The target is a DUF4286 domain-containing protein from Bacteroidota.

Target sequence: MAKIVYNVTILIENDVREEWLNWMNEHHVPDVMATGCFTESKVMKVLVDDPQAIATTYACHYVANSMGDYQSYVDNHAEKLRKEAVDRYGNKMNAFRTLLEVVE

Starting nanobody, numbered sequentially along the chain: DVQLVESGGGLVQPGGSLRLSCAASGFTFSRSNFGWFRQAPGKEREFIGSISKDGGDTFYAVSEKGRFTISRDNSKNTLYLQMNSLRPEDTAVYYCAAYIRRGSVIRIYWGQGTLVTVSS

A model of the two together, with the target as the first chain:
Amino acid sequence: MAKIVYNVTILIENDVREEWLNWMNEHHVPDVMATGCFTESKVMKVLVDDPQAIATTYACHYVANSMGDYQSYVDNHAEKLRKEAVDRYGNKMNAFRTLLEVVE
Amino acid sequence: DVQLVESGGGLVQPGGSLRLSCAASGFTFSRSNFGWFRQAPGKEREFIGSISKDGGDTFYAVSEKGRFTISRDNSKNTLYLQMNSLRPEDTAVYYCAAYIRRGSVIRIYWGQGTLVTVSS
Repeated sequence: MAKIVYNVTILIENDVREEWLNWMNEHHVPDVMATGCFTESKVMKVLVDDPQAIATTYACHYVANSMGDYQSYVDNHAEKLRKEAVDRYGNKMNAFRTLLEVVE
Repeated sequence: DVQLVESGGGLVQPGGSLRLSCAASGFTFSRSNFGWFRQAPGKEREFIGSISKDGGDTFYAVSEKGRFTISRDNSKNTLYLQMNSLRPEDTAVYYCAAYIRRGSVIRIYWGQGTLVTVSS
């Protein structure tokens, strides 16, 4: 079975960035992990050389052991967890999602 | 060294109850979320439910709702699974799991498992 990486790229406006990052680390990412669908998560800052940027970009990836585990996340959990983020940050947060298969 | 040691498994008759324990060491118990999983012979590991670090909020897989209860005792570094109304289909190895953060990474860590057999 091929491992799947669910990658979320998040643009977050700088005026809420620190509060958002704390919320991500202390609540949201742990809640995603606690669904039982993923075995690992990692939050990384995307490095951009733009001193005029008003938002910061992060990559958050979650590793699933199979497409089935990822599909279970989509079917049973994703709507609620995405809504929680949207309700909290509104248009100050924008997210893009990429699904990757680990190539062995 | 992270250690998770399950206990309390055994043979039980259908309709019976069993309480599993998971003793944890090698990390800060009170700052971690935990889960219970099981694996029946010939099947993939199945999520049962989880409990949060922040006061015991719990989440259960739809199939297990109402029969199983997860709890934790931070003073004893111990996670529990109370299983009621057991059926032969609940026969499996039961694993506790810890979601441990180190830096920017959260990773699942597994116990060794404890066997539960539900049979007449």

All structures and outcomes described here are computed predictions, and none has been tested by experiment.

The first mutant is R107Y, in the binder's CDR3, where Arg107 forms a salt bridge with Glu40 on a strand of the target. It ranks far worse than its parent, the starting design. The calculation cannot place the mutant on the target with confidence, so there are no new contacts to examine. Tyrosine is neutral, and the likely cost is the loss of a positive partner for Glu40.

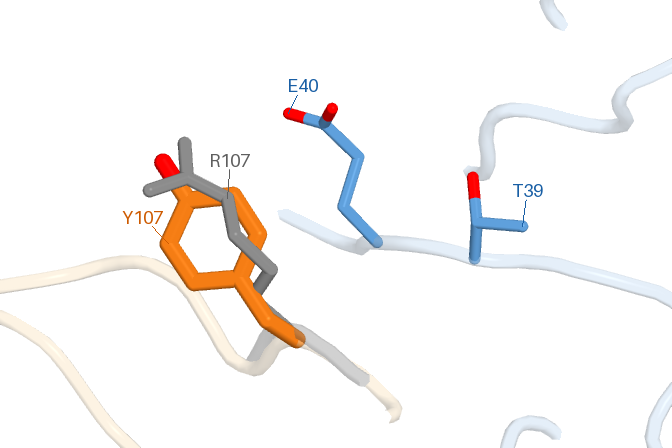
R107Y beside target Thr39 and Glu40, with the old side chain in gray, the new one in orange and the target's residues in blue. Throughout, dashed lines are the polar contacts of just the one model drawn; the text counts only contacts that most of the models share.

S50W changes a CDR2 serine that rests against the target's helical Ala34 and hydrogen bonds to its backbone. The calculation strongly disfavors this substitution, and Ser50 stays. No reliable arrangement of the complex emerges. A serine that reaches the target's main chain probably has little space around it, and tryptophan both removes the hydroxyl and demands much more room.

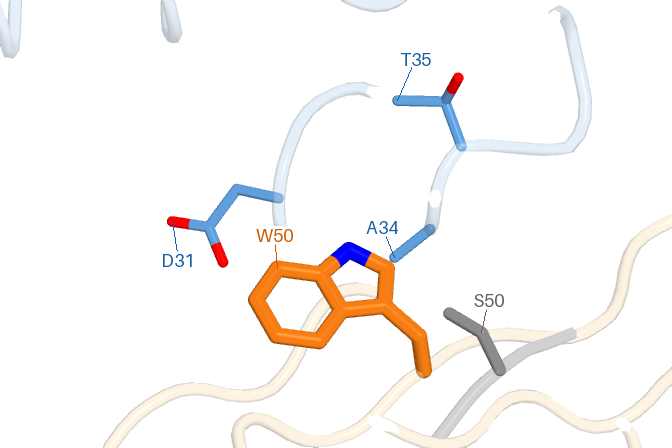
S50W with target Asp31, Ala34 and Thr35.

In CDR3, Ile106 lies against Val29, Pro30 and Met33 of a target helix, while its backbone hydrogen bonds to that of target Ser41. The mutant I106F ranks worse and is set aside. Phenylalanine keeps all of these contacts, but its neighbors give way: binder Ser104 loses its backbone hydrogen bond to target Val43, and binder Val105 comes off target Lys42. The ring appears to fit the hydrophobic patch only by displacing the adjoining stretch of the loop.

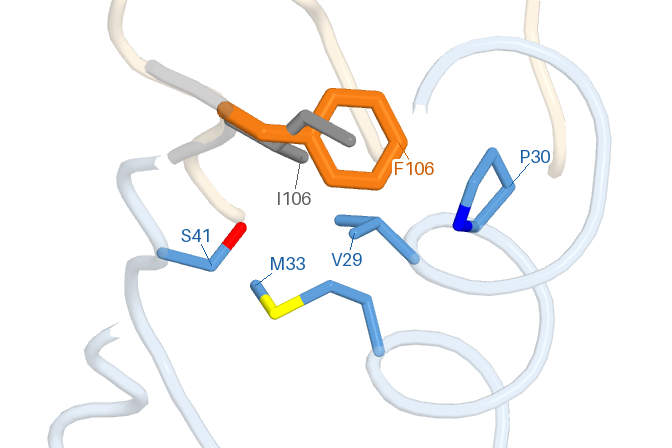
I106F with target Val29, Pro30, Met33 and Ser41.

D57R reverses the charge of a CDR2 aspartate that has no lasting contact with the target. This mutant is favored by the calculation and becomes the parent. Arg57 lies against Asp31 on the target helix and forms a salt bridge with it. The likely explanation is reach combined with charge, since a long, positive side chain can pair with an acidic group that aspartate could only repel.

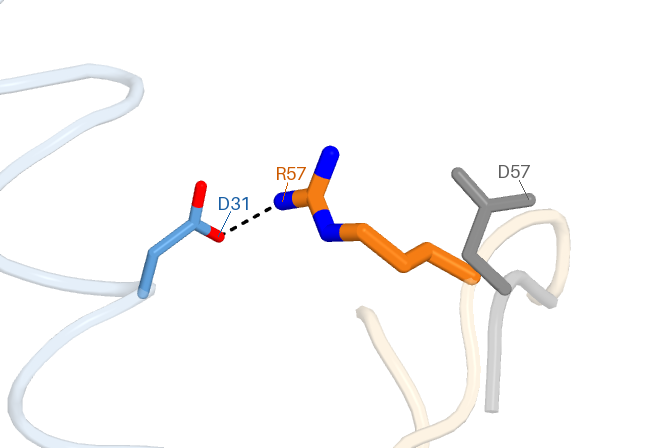
D57R beside target Asp31.

N33A shortens a CDR1 asparagine that only grazes target Pro30. The result ranks better, so Ala33 is carried forward with Arg57. The alanine makes no persistent contact of its own, but binder Phe59 now rests on target Thr35. The benefit may be indirect, with a smaller side chain letting the nearby surface settle, although the contacts do not establish this.

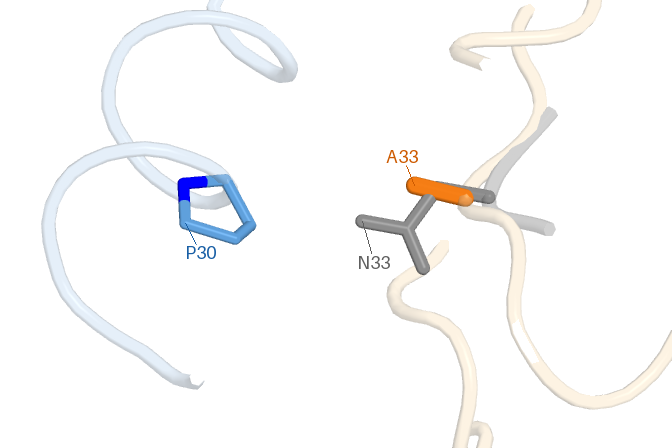
N33A beside target Pro30.

I106L exchanges the CDR3 isoleucine for its isomer. In the current parent, Ile106 touches target Pro30 and Met33 and pairs its backbone with target Ser41. Leucine is disfavored by the calculation and is not kept. It retains those contacts and adds target Val29, yet the hydrogen bond between binder Ser104 and target Val43 disappears, as it does with phenylalanine. Hydrophobicity alone seems insufficient here. Isoleucine branches at its beta carbon, which favors an extended backbone and may keep the loop aligned with the target strand.

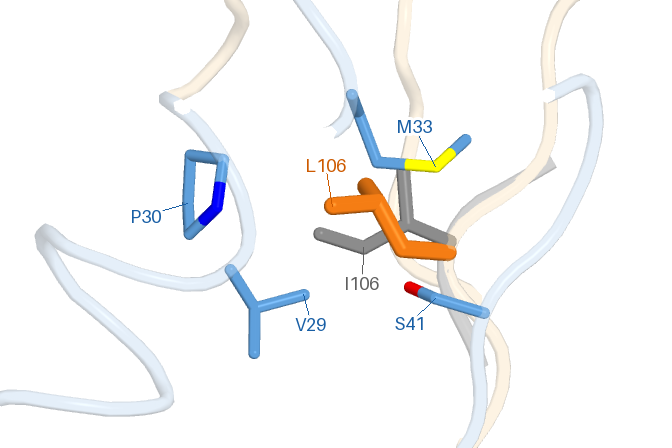
I106L with target Val29, Pro30, Met33 and Ser41.

Arg101, also in CDR3, leans on the target's helical Asn25 and donates a hydrogen bond to its backbone. With R101N the design ranks far worse, and the parent stands. Asn101 scarcely reaches Asn25. A close approach of like charges, between binder Arg57 and target Lys80, also goes away, but any relief fails to compensate. Although asparagine can donate hydrogen bonds, it is probably too short to deliver one across this gap.

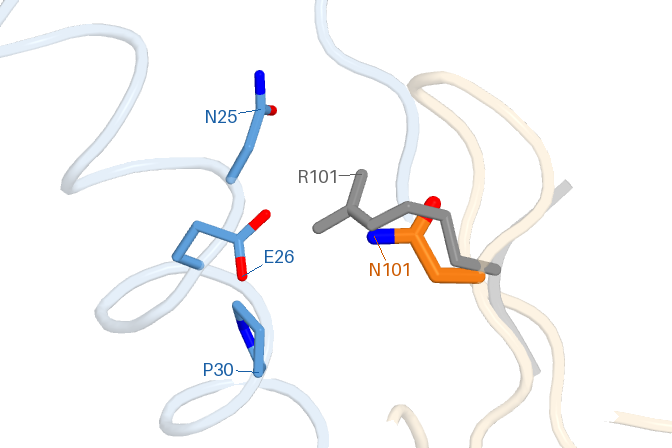
R101N with target Asn25, Glu26 and Pro30.

S104K replaces the CDR3 serine whose backbone hydrogen bonds to the backbone of target Val43. The calculation disfavors it by a wide margin, so serine remains. Lys104 lacks that bond and only brushes target Ser41, Lys42 and Val43, while binder Arg107 gains some packing against target Glu40. A long, positive side chain may be hard to accommodate here, particularly near the target's own Lys42.

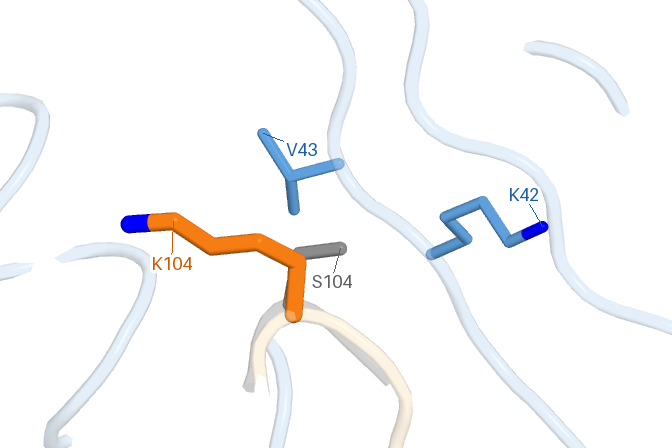
S104K beside target Lys42 and Val43.

S50V puts a compact hydrophobic residue in place of the CDR2 serine that touches target Ala34 and bonds to its backbone. This mutant ranks far worse and is dropped. As with tryptophan, the position of the binder on the target becomes uncertain. Because valine is only modestly larger than serine, the two results suggest that the site needs the hydroxyl, has almost no spare room, or both.

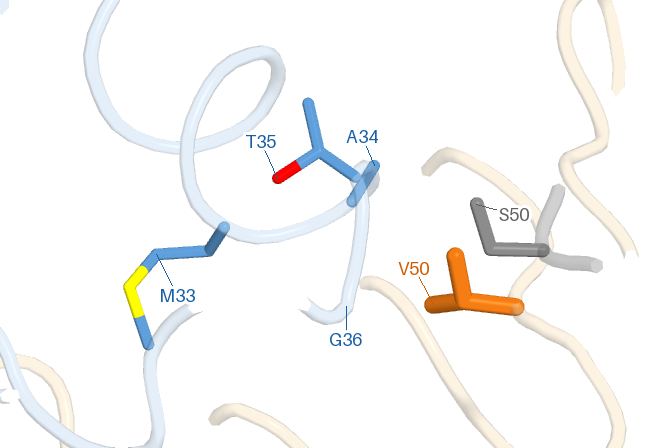
S50V with target Met33, Ala34, Thr35 and Gly36.

R57S shortens the CDR2 arginine, which in this parent rests on target Asp31, forms salt bridges with Asp31 and Glu84, and sits near the positive Lys80. Serine ranks worse, and arginine is retained. Ser57 holds no stable contact, and binder Phe59 leaves target Thr35, although binder Arg107 gains packing on target Glu40. Pairing with the acidic residues appears to be worth more than any repulsion from Lys80.

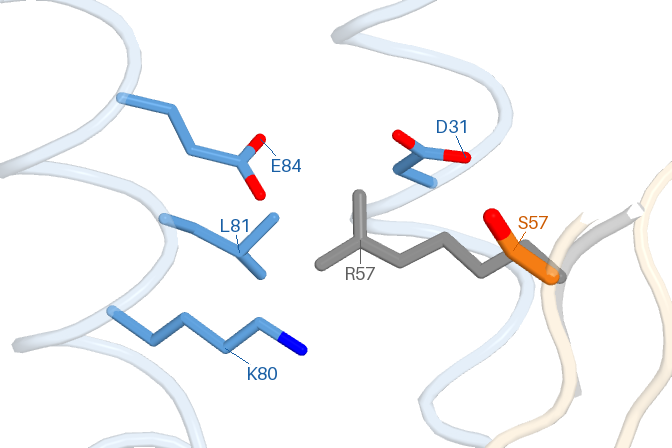
R57S with target Asp31, Lys80, Leu81 and Glu84.

Further along CDR3, Ile108 lies against Thr39 of the target strand, and their backbones share a hydrogen bond. The calculation favors I108R, which joins N33A+D57R in the parent. Arg108 preserves both interactions with Thr39 and adds a hydrogen bond to the backbone of Gly36, in a target loop. Its aliphatic stem plausibly takes over the packing role of isoleucine, while its guanidinium tip reaches a carbonyl that a hydrocarbon side chain cannot use.

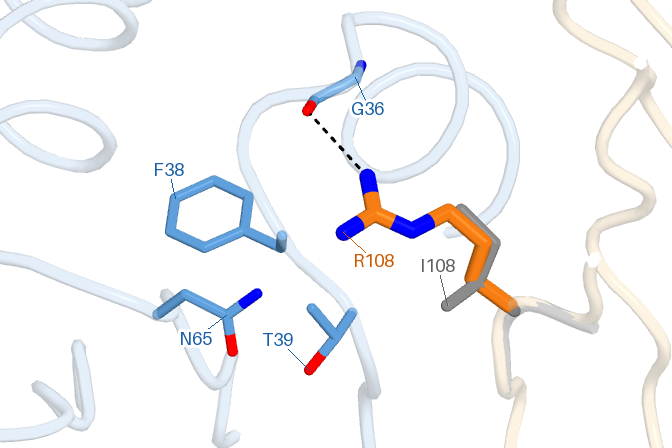
I108R with target Gly36, Phe38, Thr39 and Asn65.

Y99L replaces a CDR3 tyrosine that sits against target Met33. The mutant ranks far worse, so Tyr99 stays. Leucine still touches Met33, but the surroundings change. Binder Lys53 loses its hydrogen bond to the backbone of target Glu26, and binder Arg108 switches from the backbone of target Gly36 to those of Met33 and Phe38. The broad aromatic ring may act as a spacer that holds other contacts in position, though these shifts do not clearly account for so large a penalty.

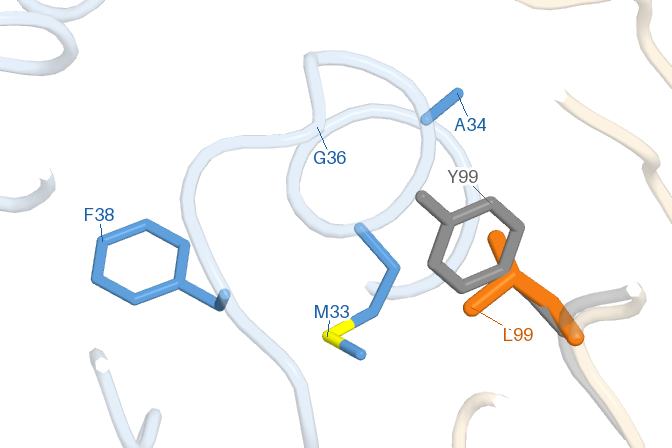
Y99L with target Met33, Ala34, Gly36 and Phe38.

R107Y is now made in the parent carrying N33A+D57R+I108R, where binder Arg107 still forms its salt bridge with target Glu40. Once again it is strongly disfavored by the calculation and is not kept. No trustworthy model of the complex results. The gains elsewhere, including a new arginine right next door, do not rescue it, which suggests that the positive charge has to face Glu40 from this particular position.

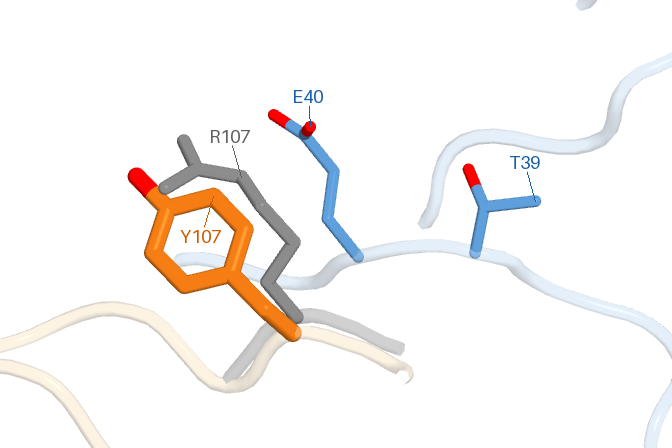
R107Y beside target Thr39 and Glu40.

S104G removes the side chain from the CDR3 residue whose backbone pairs with target Val43. The ranking is essentially unchanged, and the parent keeps serine. Gly104 loses the hydrogen bond and only skims target Ser41, Lys42 and Val43, while binder Arg107 gains packing against target Glu40. These are the same contact changes seen with lysine, but with a very different outcome. The penalty for S104K therefore probably comes from its bulk or charge, and the loss of this bond in the position 106 mutants may be only a sign of a shifted loop.

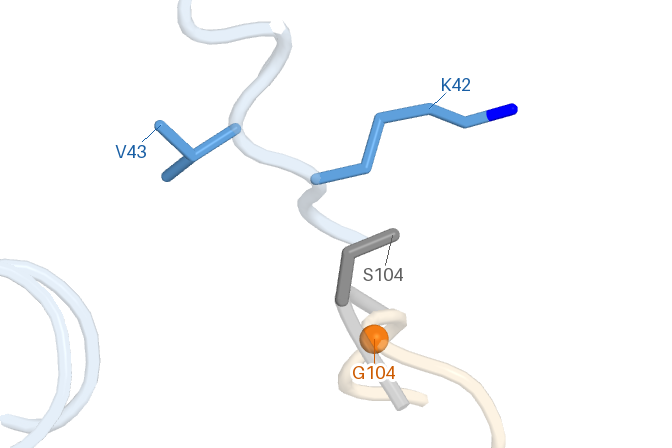
S104G beside target Lys42 and Val43.

In CDR2, Phe59 spreads across target Ala34, Thr35 and His77, all helical residues. F59I ranks better and is carried into the parent. Of those contacts, Ile59 keeps only Thr35, so the contacts alone do not explain the gain. A smaller, branched hydrophobic side chain may fit against the helix with less strain than the ring does.

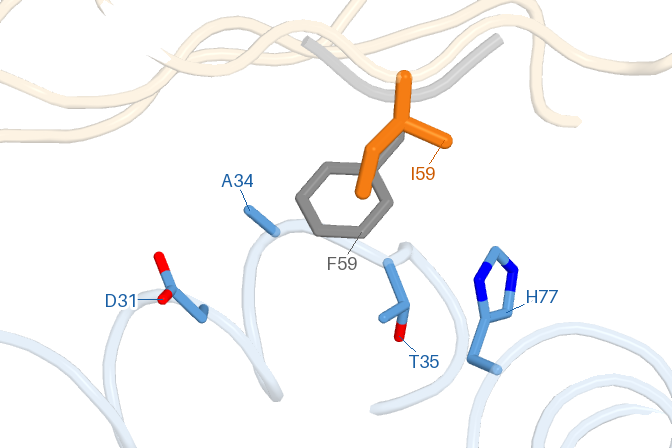
F59I with target Asp31, Ala34, Thr35 and His77.

R57L places a hydrophobic side chain where the CDR2 arginine lies against target Asp31 and forms salt bridges with Asp31 and Glu84. The calculation disfavors the change, and Arg57 stays. Leucine makes only glancing contact with Asp31, and binder Ile59 loses target Thr35, while binder Ile106 picks up target Val29. Aspartate, serine and leucine all rank below arginine here, which points to a long, positively charged side chain as the useful feature.

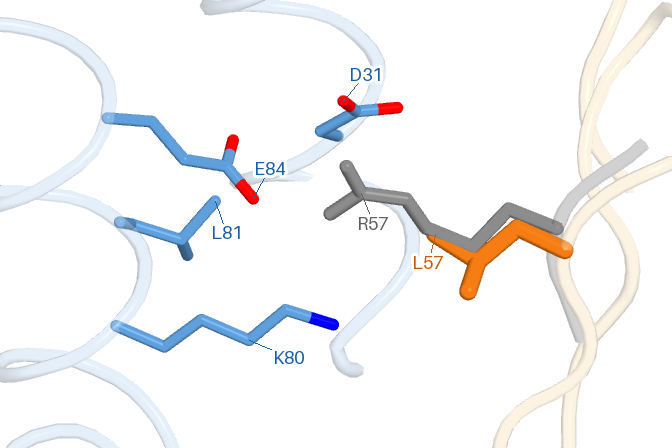
R57L with target Asp31, Lys80, Leu81 and Glu84.

The best design of the series is N33A+D57R+F59I+I108R. It ranks far better than the starting nanobody, and its interface is predicted with confidence.

Its sequence is: DVQLVESGGGLVQPGGSLRLSCAASGFTFSRSAFGWFRQAPGKEREFIGSISKDGGRTIYAVSEKGRFTISRDNSKNTLYLQMNSLRPEDTAVYYCAAYIRRGSVIRRYWGQGTLVTVSS

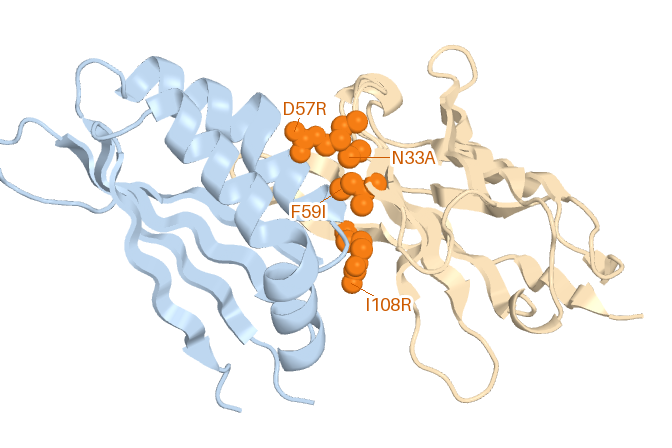
The whole final complex, with the target in pale blue, the binder in pale orange and the side chains of N33A+D57R+F59I+I108R as orange spheres.

The predictions favor a binder that runs CDR3 along the target strand from Thr39 to Val43, pairing backbone with backbone. In that stretch of the binder, position 106 prefers isoleucine over leucine or phenylalanine for the patch at target Pro30 and Met33. Position 107 calls for arginine opposite target Glu40, and arginine at 108 both covers target Thr39 and reaches the backbone of Gly36. Earlier in the loop, the aromatic Tyr99 over target Met33 and the long Arg101 at target Asn25 are strongly preferred to the smaller residues tried.

On the CDR2 side, the predictions favor a small hydrogen bond donor, Ser50, against target Ala34, a long positive Arg57 for target Asp31 and Glu84, and a moderately sized hydrophobic Ile59 on target Thr35. In CDR1, alanine ranks above asparagine at binder position 33. Binder Arg31 and Lys53 also form salt bridges with target Glu26 in the final model, although no mutant tests them.

The changes to avoid, by these calculations, are larger hydrophobic residues at binder position 50, loss of the positive charge at 57 or 107, shorter side chains at 99 or 101, and lysine at 104, where serine and glycine rank about equally.